Target, a thioredoxin from the PVC group of bacteria: MPGRIQEAGANEFDSIVASGVVLVDFWAQWCGPCLMQIPILEKVAQKWGDRVKFVKVNVDQNTSIAARHGIRSIPILLLYKDGRVVRQLVGVQSETALDSVLEAVTAAGS

Starting antibody Fv, heavy chain (HC) and light chain (LC): VH: QVQLQESGPGLVAPSQSLSITCTVSGFSLTDYAVNWVRQPPGKGLEWLGMISGSGHTAYNSALKSRLSISKDNSKSQVFLKMNSLHTDDTARYYCARQSVKGMDYWGQGTTLTVSS VL: DIVLTQSPASLSASVGETVTITCRASGNVNGILAWYQQKQGKSPQLLVYSTSYLADGVPSRFSGSGSGTQYSLKINSLQPEDFGSYYCQHYWIPPYTFGGGTKLEIK

Co-folded model of the target and the binder:
């Protein structure tokens, strides 16, 4: 299904997060809380997709990305702005929590 | 054509070790976790453990001291090892692929009998 | 570990009847719960995932529901091929667990 959440791997990750506002979801198929997070992110992506890139990274397929970021538990969301991590959100996040953090980060650069 | 197939020794004496192999096709072991599940004769299903695509393992808390799960990604094989076998370990042993839909594909299972 | 308690342990019903099997979890599994059917001598087959979604090829007479710690599998208009055992299973956070099973016998 074409959606607003793209799957990223080691070859393209650095270029994707290099510019703009990017929300990155670290997940795996065996992680129930990660599965609960995905439909929430799909709703948020429909609302924010013109202003924020939404990306998911499977930690089983991309151990180098996970290790580089010190990912020790999932789900975890990293919010990038222009190549720098500006927020780390541990555990399942509500639509309201995501809206608030995205408003703060997109407004700060205006 | 996702397939999983278990193979094992069939009959083993008490106190020995079990080694069962799950050979998979139609998917990569780096992309999916694989579960081991057993079923004693006439009884229910018991989850034994799993190995993730990255090699992370988790085990049934009651059996953890006797279990080891490993894999060889290049051979598309997952291995279950169980030490110090008892007759209570007599069961049919399954491997099953973990997806976002739960355990969506299962092997046919292989029977282990632990008997003197 | 989360314990799943299925009820009833066994059930006998006639073709055409509607039955409901319940699964109670000792902790919140947040809807990340599946149901499996196992016919005698065969491997388990996925019926329902994420509480209420039918696996491919599963007839619409099967339905799942629930939330939190309480879940159900409903089979409308039983058919002879529905005979067998049914298991709930959570895949929230490892360790995963199965319910004790429900044996469904057709009169």
């Amino acid at each position: 299904m074409p959606g607003r959440i793209q799957e990223a791997g080691a070859n393209e990750f650095d270029s994707i997060v290099a510019s703009g506002v990017v929300l990155v979801d670290f997940w795996a198929q065996w992680c129930g809380p990660c599965l609960m997070q995905i439909p929430i992110l799909e709703k948020v992506a429909q609302k924010w997709g013109d202003r924020v890139k939404f990306v998911k990274v499977n930690v089983d397929q991309n151990t180098s990305i996970a290790a580089r970021h010190g990912i020790r538990s999932i789900p975890i969301l990293l919010l990038y702005k222009d190549g720098r991590v500006v927020r780390q959100l541990v555990g399942v996040q509500s639509e309201t929590a995501l809206d608030s953090v995205l408003e703060a980060v997109t407004a700060a650069g205006s | 054509q996702v397939q999983l197939q278990e193979s094992g020794p069939g009959l083993v004496a008490p106190s020995q070790s079990l080694s069962i192999t799950c050979t998979v096709s139609g998917f990569s072991l780096t992309d999916y976790a694989v579960n081991w599940v057993r079923q004693p004769p006439g009884k229910g299903l018991e989850w034994l453990g799993m190995i993730s695509g990255s090699g992370h393992t988790a085990y049934n808390s009651a059996l953890k001291s006797r279990l080891s799960i490993s894999k060889d990604n290049s051979k598309s094989q997952v291995f279950l090892k169980m030490n110090s076998l008892h007759t209570d370990d007599t069961a049919r042993y399954y491997c099953a692929r973990q997806s976002v839909k739960g355990m969506d594909y299962w092997g046919q299972g292989t029977t282990l009998t632990v008997s003197s | 570990d989360i314990v799943l308690t299925q009820s009833p342990a066994s059930l006998s019903a006639s073709v055409g009847e509607t039955v409901t099997i319940t699964c109670r979890a000792s902790g919140n599994v947040n809807g990340i719960l599946a149901w499996y059917q196992q016919k005698q001598g065969k491997s388990p087959q996925l019926l329902v995932y994420s509480t209420s979604y039918l696996a491919d090829g599963v007839p619409s007479r099967f339905s799942g529901s629930g939330s939190g710690t309480q879940y159900s599998l409903k089979i409308n208009s039983l058919q002879p091929e529905d005979f067998g055992s049914y298991y709930c299973q959570h895949y929230w956070i490892p360790p995963y667990t199965f319910g004790g099973g429900t044996k469904l016998e057709i009169k």

The site surrounds thioredoxin's redox-active WCGPC motif. It comprises W27 on a strand, Q29, W30, C31, D60 and Q61 in loops, and G32, P33, L35, M36 and T63 in helices. Antibody residues are labelled HC or LC and numbered sequentially along each chain, while unlabelled residues belong to the target. All structures and binding effects here are computed, not measured.

## Variant 1

HC S99->K + LC Y91->L changes both CDR3 loops of the starting design, which is the current lead. HC S99 grazes Q29, and LC Y91 rests against L35. When the pair is modelled, the complex is strongly destabilized.

No reliable pose emerges. The long, charged lysine may fit poorly, or leucine may be a poor stand-in for the ring, but the effects cannot be separated.

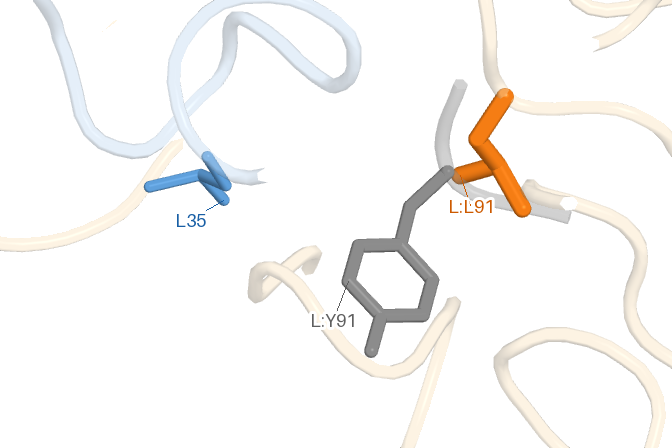
LC Y91->L near L35, with the old side chain gray, the new one orange and target residues blue. The close-ups each come from a single predicted structure, whose polar contacts are dashed; the text follows the consensus of the predictions, so the two can differ.

## Variant 2

In HC S52->V + HC V100->I, the original serine lies against W30 and hydrogen-bonds to D60, while the original valine contacts Q29 and L35. This form is predicted to grip the target far less tightly.

Its placement is uncertain. Valine gives up a hydroxyl beside an acidic residue and isoleucine adds bulk at an existing contact, so either could be responsible.

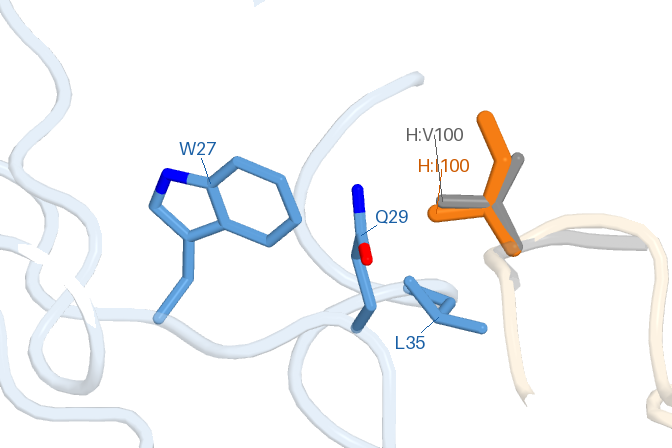
HC V100->I with W27, Q29 and L35.

## Variant 3

HC D31->F + LC I93->Y introduces two aromatic rings. HC D31 touches Q61 and makes a backbone hydrogen bond to Q29, and LC I93 sits against P33. The modelled interaction keeps about the strength of the current lead, which stays unchanged.

HC F31 lies against Q29 and Q61 without the hydrogen bond, and LC Y93 still meets P33. Both positions seem to have room for a ring, with no net reward.

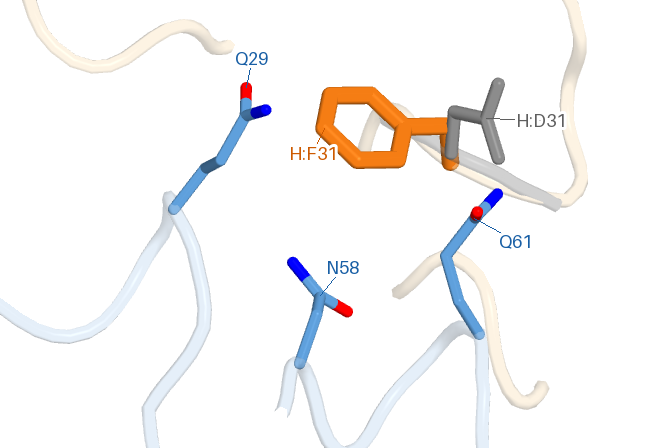
HC D31->F with Q29, N58 and Q61.

## Variant 4

HC V100->G removes the CDR-H3 side chain that contacts Q29 and L35. Once it is in the sequence, affinity is expected to be lower.

Glycine hardly reaches either residue. LC I32 picks up a contact with L35, but this apparently cannot replace the valine's nonpolar packing. Glycine may also loosen the loop.

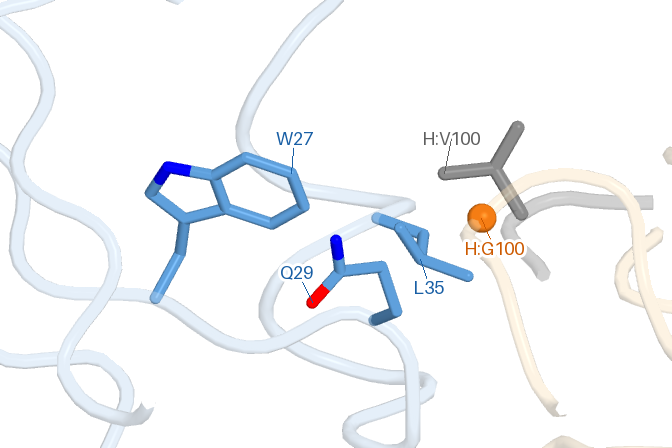
HC V100->G with W27, Q29 and L35.

## Variant 5

HC Y32->L replaces a CDR-H1 tyrosine that only brushes Q29. For predicted binding, the substitution is beneficial, and this variant becomes the current lead.

Leucine packs properly against Q29. The backbone hydrogen bond from HC D31 moves from Q29 to Q61, and HC A33 loses contact with W30. The smaller side chain probably lets the loop settle into a better fit.

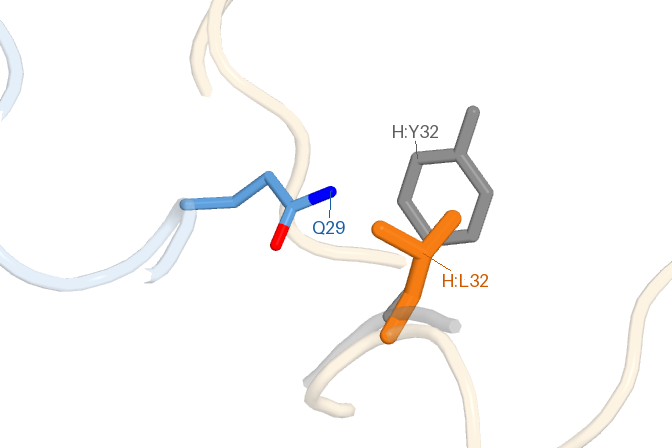
HC Y32->L beside Q29.

## Variant 6

HC S54->G + HC S99->D alters two serines. HC S54 lies against D60 and hydrogen-bonds to it through both backbone and side chain, while HC S99 skims Q29. When the pair is modelled, the complex is essentially unaffected, and neither substitution is kept.

HC G54 retains the backbone bond, and HC D99 stays as peripheral as the serine. Unless the two changes offset each other, the HC S54 hydroxyl contributes little.

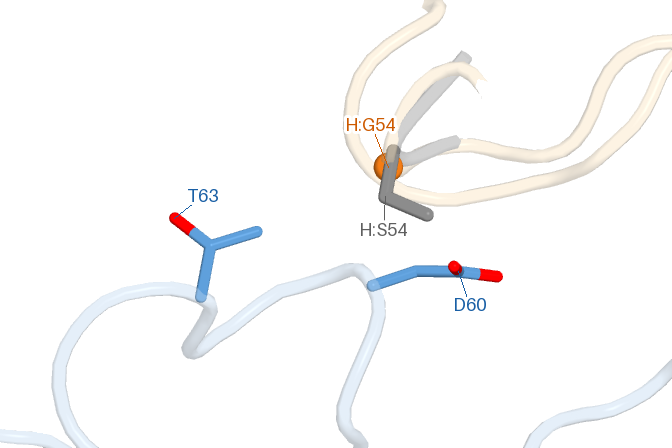
HC S54->G with D60 and T63.

## Variant 7

HC M50->L + HC G53->Y changes two CDR-H2 residues. The methionine packs against W30, and the glycine's backbone hydrogen-bonds to D60. This form is predicted to hold the target much more weakly.

The prediction gives no dependable pose. A tyrosine may not fit where the backbone approaches D60 so closely, and branched leucine may follow the W30 ring less well than flexible methionine. This pair cannot distinguish the two explanations.

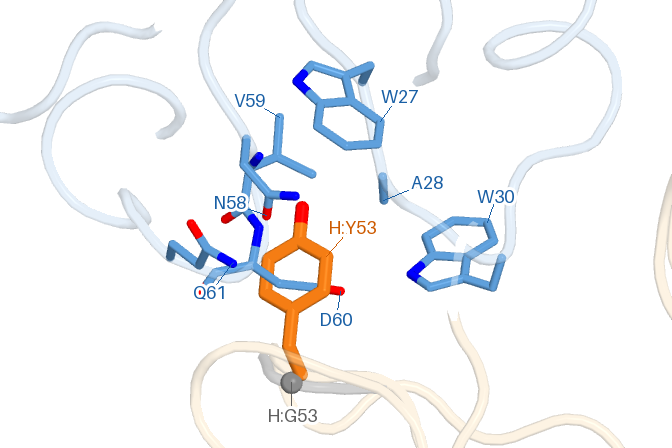
HC G53->Y laid onto the earlier design's pose, with nearby target residues including W30, N58, D60 and Q61.

## Variant 8

LC Y96->D replaces the CDR-L3 tyrosine that hydrogen-bonds to the backbone of W30. The computed interaction loses a great deal of strength against the current lead.

The antibody can no longer be placed with confidence. Aspartate is probably too short to reach the same backbone group, and it puts a charge where a ring sat beside the largely nonpolar tryptophan.

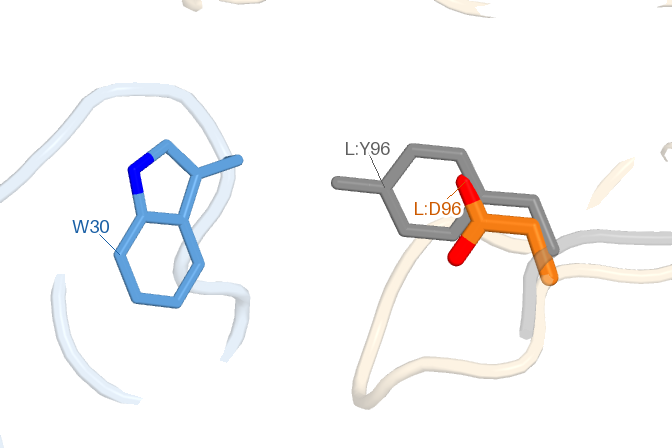
LC Y96->D beside W30.

## Variant 9

LC Y96->W exchanges the same tyrosine, with its bond to the W30 backbone, for a larger aromatic residue. With tryptophan in the sequence, expected affinity is about the same, so the current lead keeps tyrosine.

The hydrogen bond disappears, and the new ring packs against W30 instead. Together with the aspartate result, this suggests that a large aromatic side chain matters more here than that particular bond.

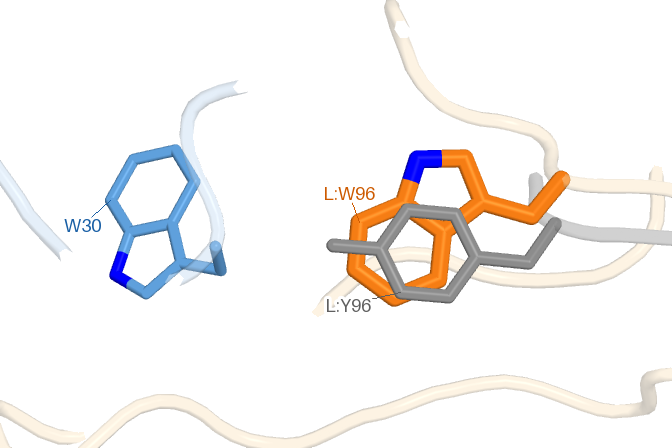
LC Y96->W beside W30.

## Variant 10

HC G53->S adds a small side chain to the residue whose backbone bonds to D60. For predicted binding, the substitution is very harmful.

No trustworthy pose is found. The position may lack room for even serine, or the loop may need backbone angles that favor glycine. Either would also suffice to explain variant 7, leaving the effect of HC M50->L unknown.

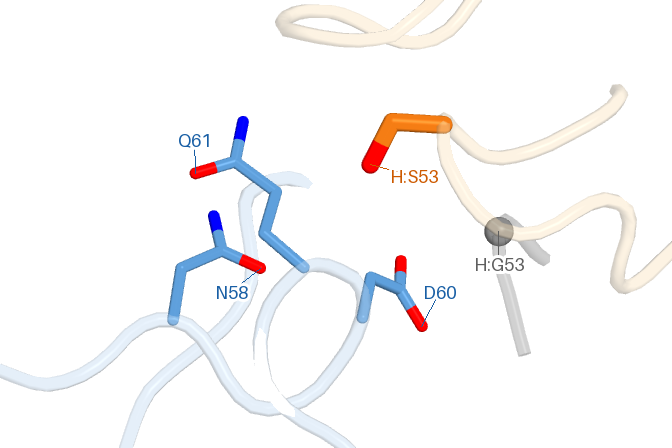
HC G53->S with N58, D60 and Q61.

## Variant 11

HC S52->R lengthens a side chain that, in the current lead, rests against W30. When it is modelled, the complex is stabilized, and the variant takes over as the current lead.

Arginine also packs against W30, so the contacts alone do not explain the gain. Its long chain and flat, cationic tip may cover the indole ring better. The charge could also suit nearby D60, although no salt bridge is seen.

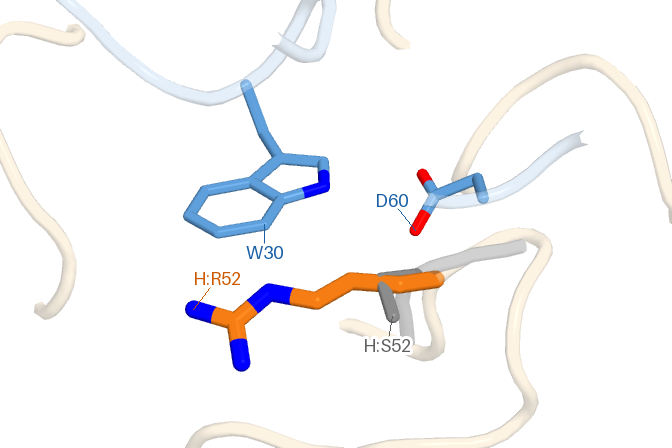
HC S52->R with W30 and D60.

## Variant 12

HC R52->S + LC Y96->F restores the serine and removes the tyrosine's hydroxyl. The arginine contacts the W30 ring, and the tyrosine bonds to the W30 backbone. This form is predicted to grip the target less tightly than the current lead.

HC S52 touches W30 and hydrogen-bonds to D60, while LC F96 packs on W30 without a bond. Undoing the arginine gain could account for the drop, so phenylalanine's own effect is unclear.

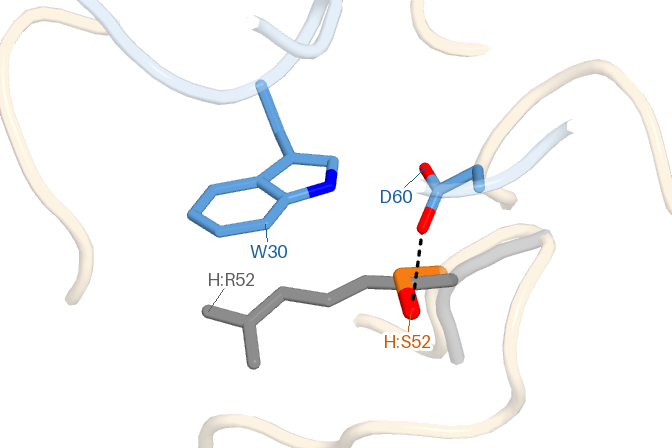
HC R52->S with W30 and D60.

## Variant 13

LC Y91->H + LC I93->V shrinks two CDR-L3 residues, which contact L35 and P33 respectively. The modelled interaction gains strength over the current lead, and both substitutions are carried forward.

LC V93 keeps the P33 contact, whereas LC H91 only grazes W30, G32 and L35. The contacts offer no clear reason for the improvement. Smaller side chains may let the loop seat more comfortably, but neither substitution can be credited alone.

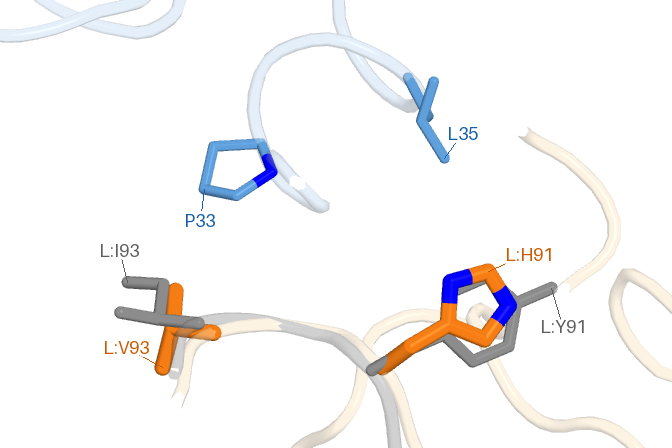
LC Y91->H + LC I93->V with P33 and L35.

## Variant 14

LC N30->H changes the CDR-L1 residue that lies against M36. With histidine in place, affinity is expected to be roughly unchanged, and the asparagine stays.

Histidine makes the same contact. Both side chains are polar with flat ends, and they probably offer the methionine a similar surface.

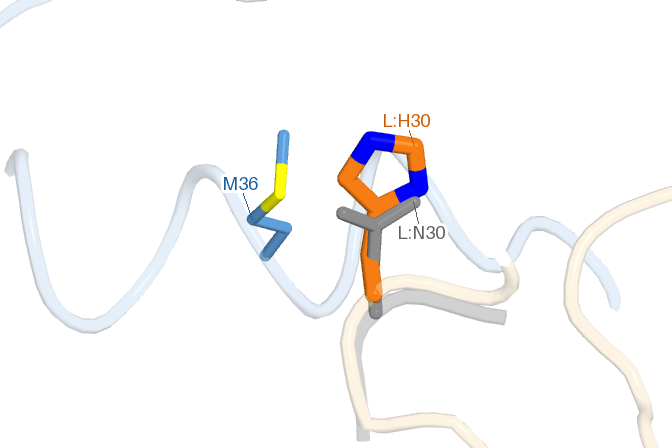
LC N30->H beside M36.

## Variant 15

In HC D31->G + HC S54->L, the original aspartate packs against Q61 and bonds to it through the backbone. The serine by now makes only glancing contact with D60 and T63. For predicted binding, the pair is harmful and is not adopted.

HC G31 keeps the backbone bond but loses the packing. HC L54 contacts T63 and makes a backbone bond to D60. The lost packing may outweigh these additions, or leucine may suit this polar patch poorly.

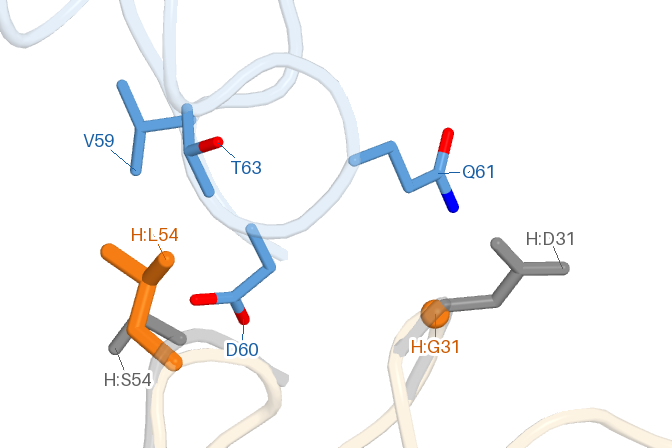
HC D31->G + HC S54->L with V59, D60, Q61 and T63.

## Final design

The best design overall is variant 13, which carries HC Y32->L + HC S52->R + LC Y91->H + LC I93->V. Its interface is modelled with confidence, and its predicted binding is far better than that of the starting design.

Final sequences: VH: QVQLQESGPGLVAPSQSLSITCTVSGFSLTDLAVNWVRQPPGKGLEWLGMIRGSGHTAYNSALKSRLSISKDNSKSQVFLKMNSLHTDDTARYYCARQSVKGMDYWGQGTTLTVSS VL: DIVLTQSPASLSASVGETVTITCRASGNVNGILAWYQQKQGKSPQLLVYSTSYLADGVPSRFSGSGSGTQYSLKINSLQPEDFGSYYCQHHWVPPYTFGGGTKLEIK

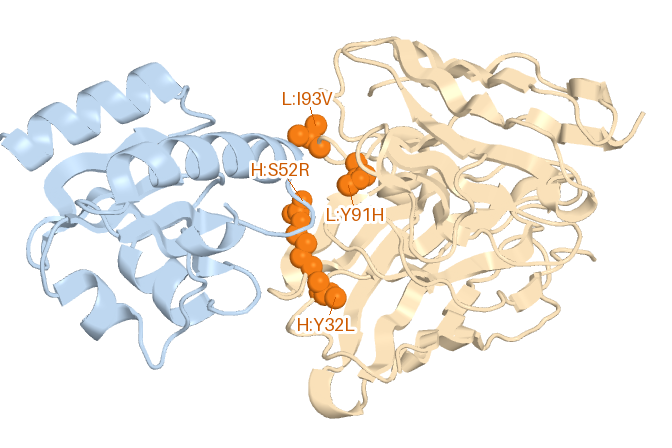
The whole final complex, with the target pale blue, the antibody pale orange and side chains that differ from the start as orange spheres.

## What the target wants

The predictions favor surrounding W30. HC M50, HC R52 and HC Q98 pack against it, with arginine preferred over serine at HC 52. LC 96 does well with tyrosine or tryptophan. Next to this cluster, the models favor compact nonpolar side chains: leucine at HC 32 against Q29, and valine at HC 100 against W27, Q29 and L35. HC 53 is best left as glycine, with its backbone bonded to D60.

Along the helix, LC W92 covers G32, P33 and M36 and makes a backbone-to-backbone bond with G32, which LC I32 also touches. Neither LC W92 nor LC I32 is varied here, so their importance is inferred from contacts alone. LC H91 and LC V93 are favored as a pair. LC 30 accepts asparagine or histidine, and HC 31 appears to tolerate either aspartate or phenylalanine against Q61.

The predictions argue most clearly against a side chain at HC 53, aspartate at LC 96 and glycine at HC 100.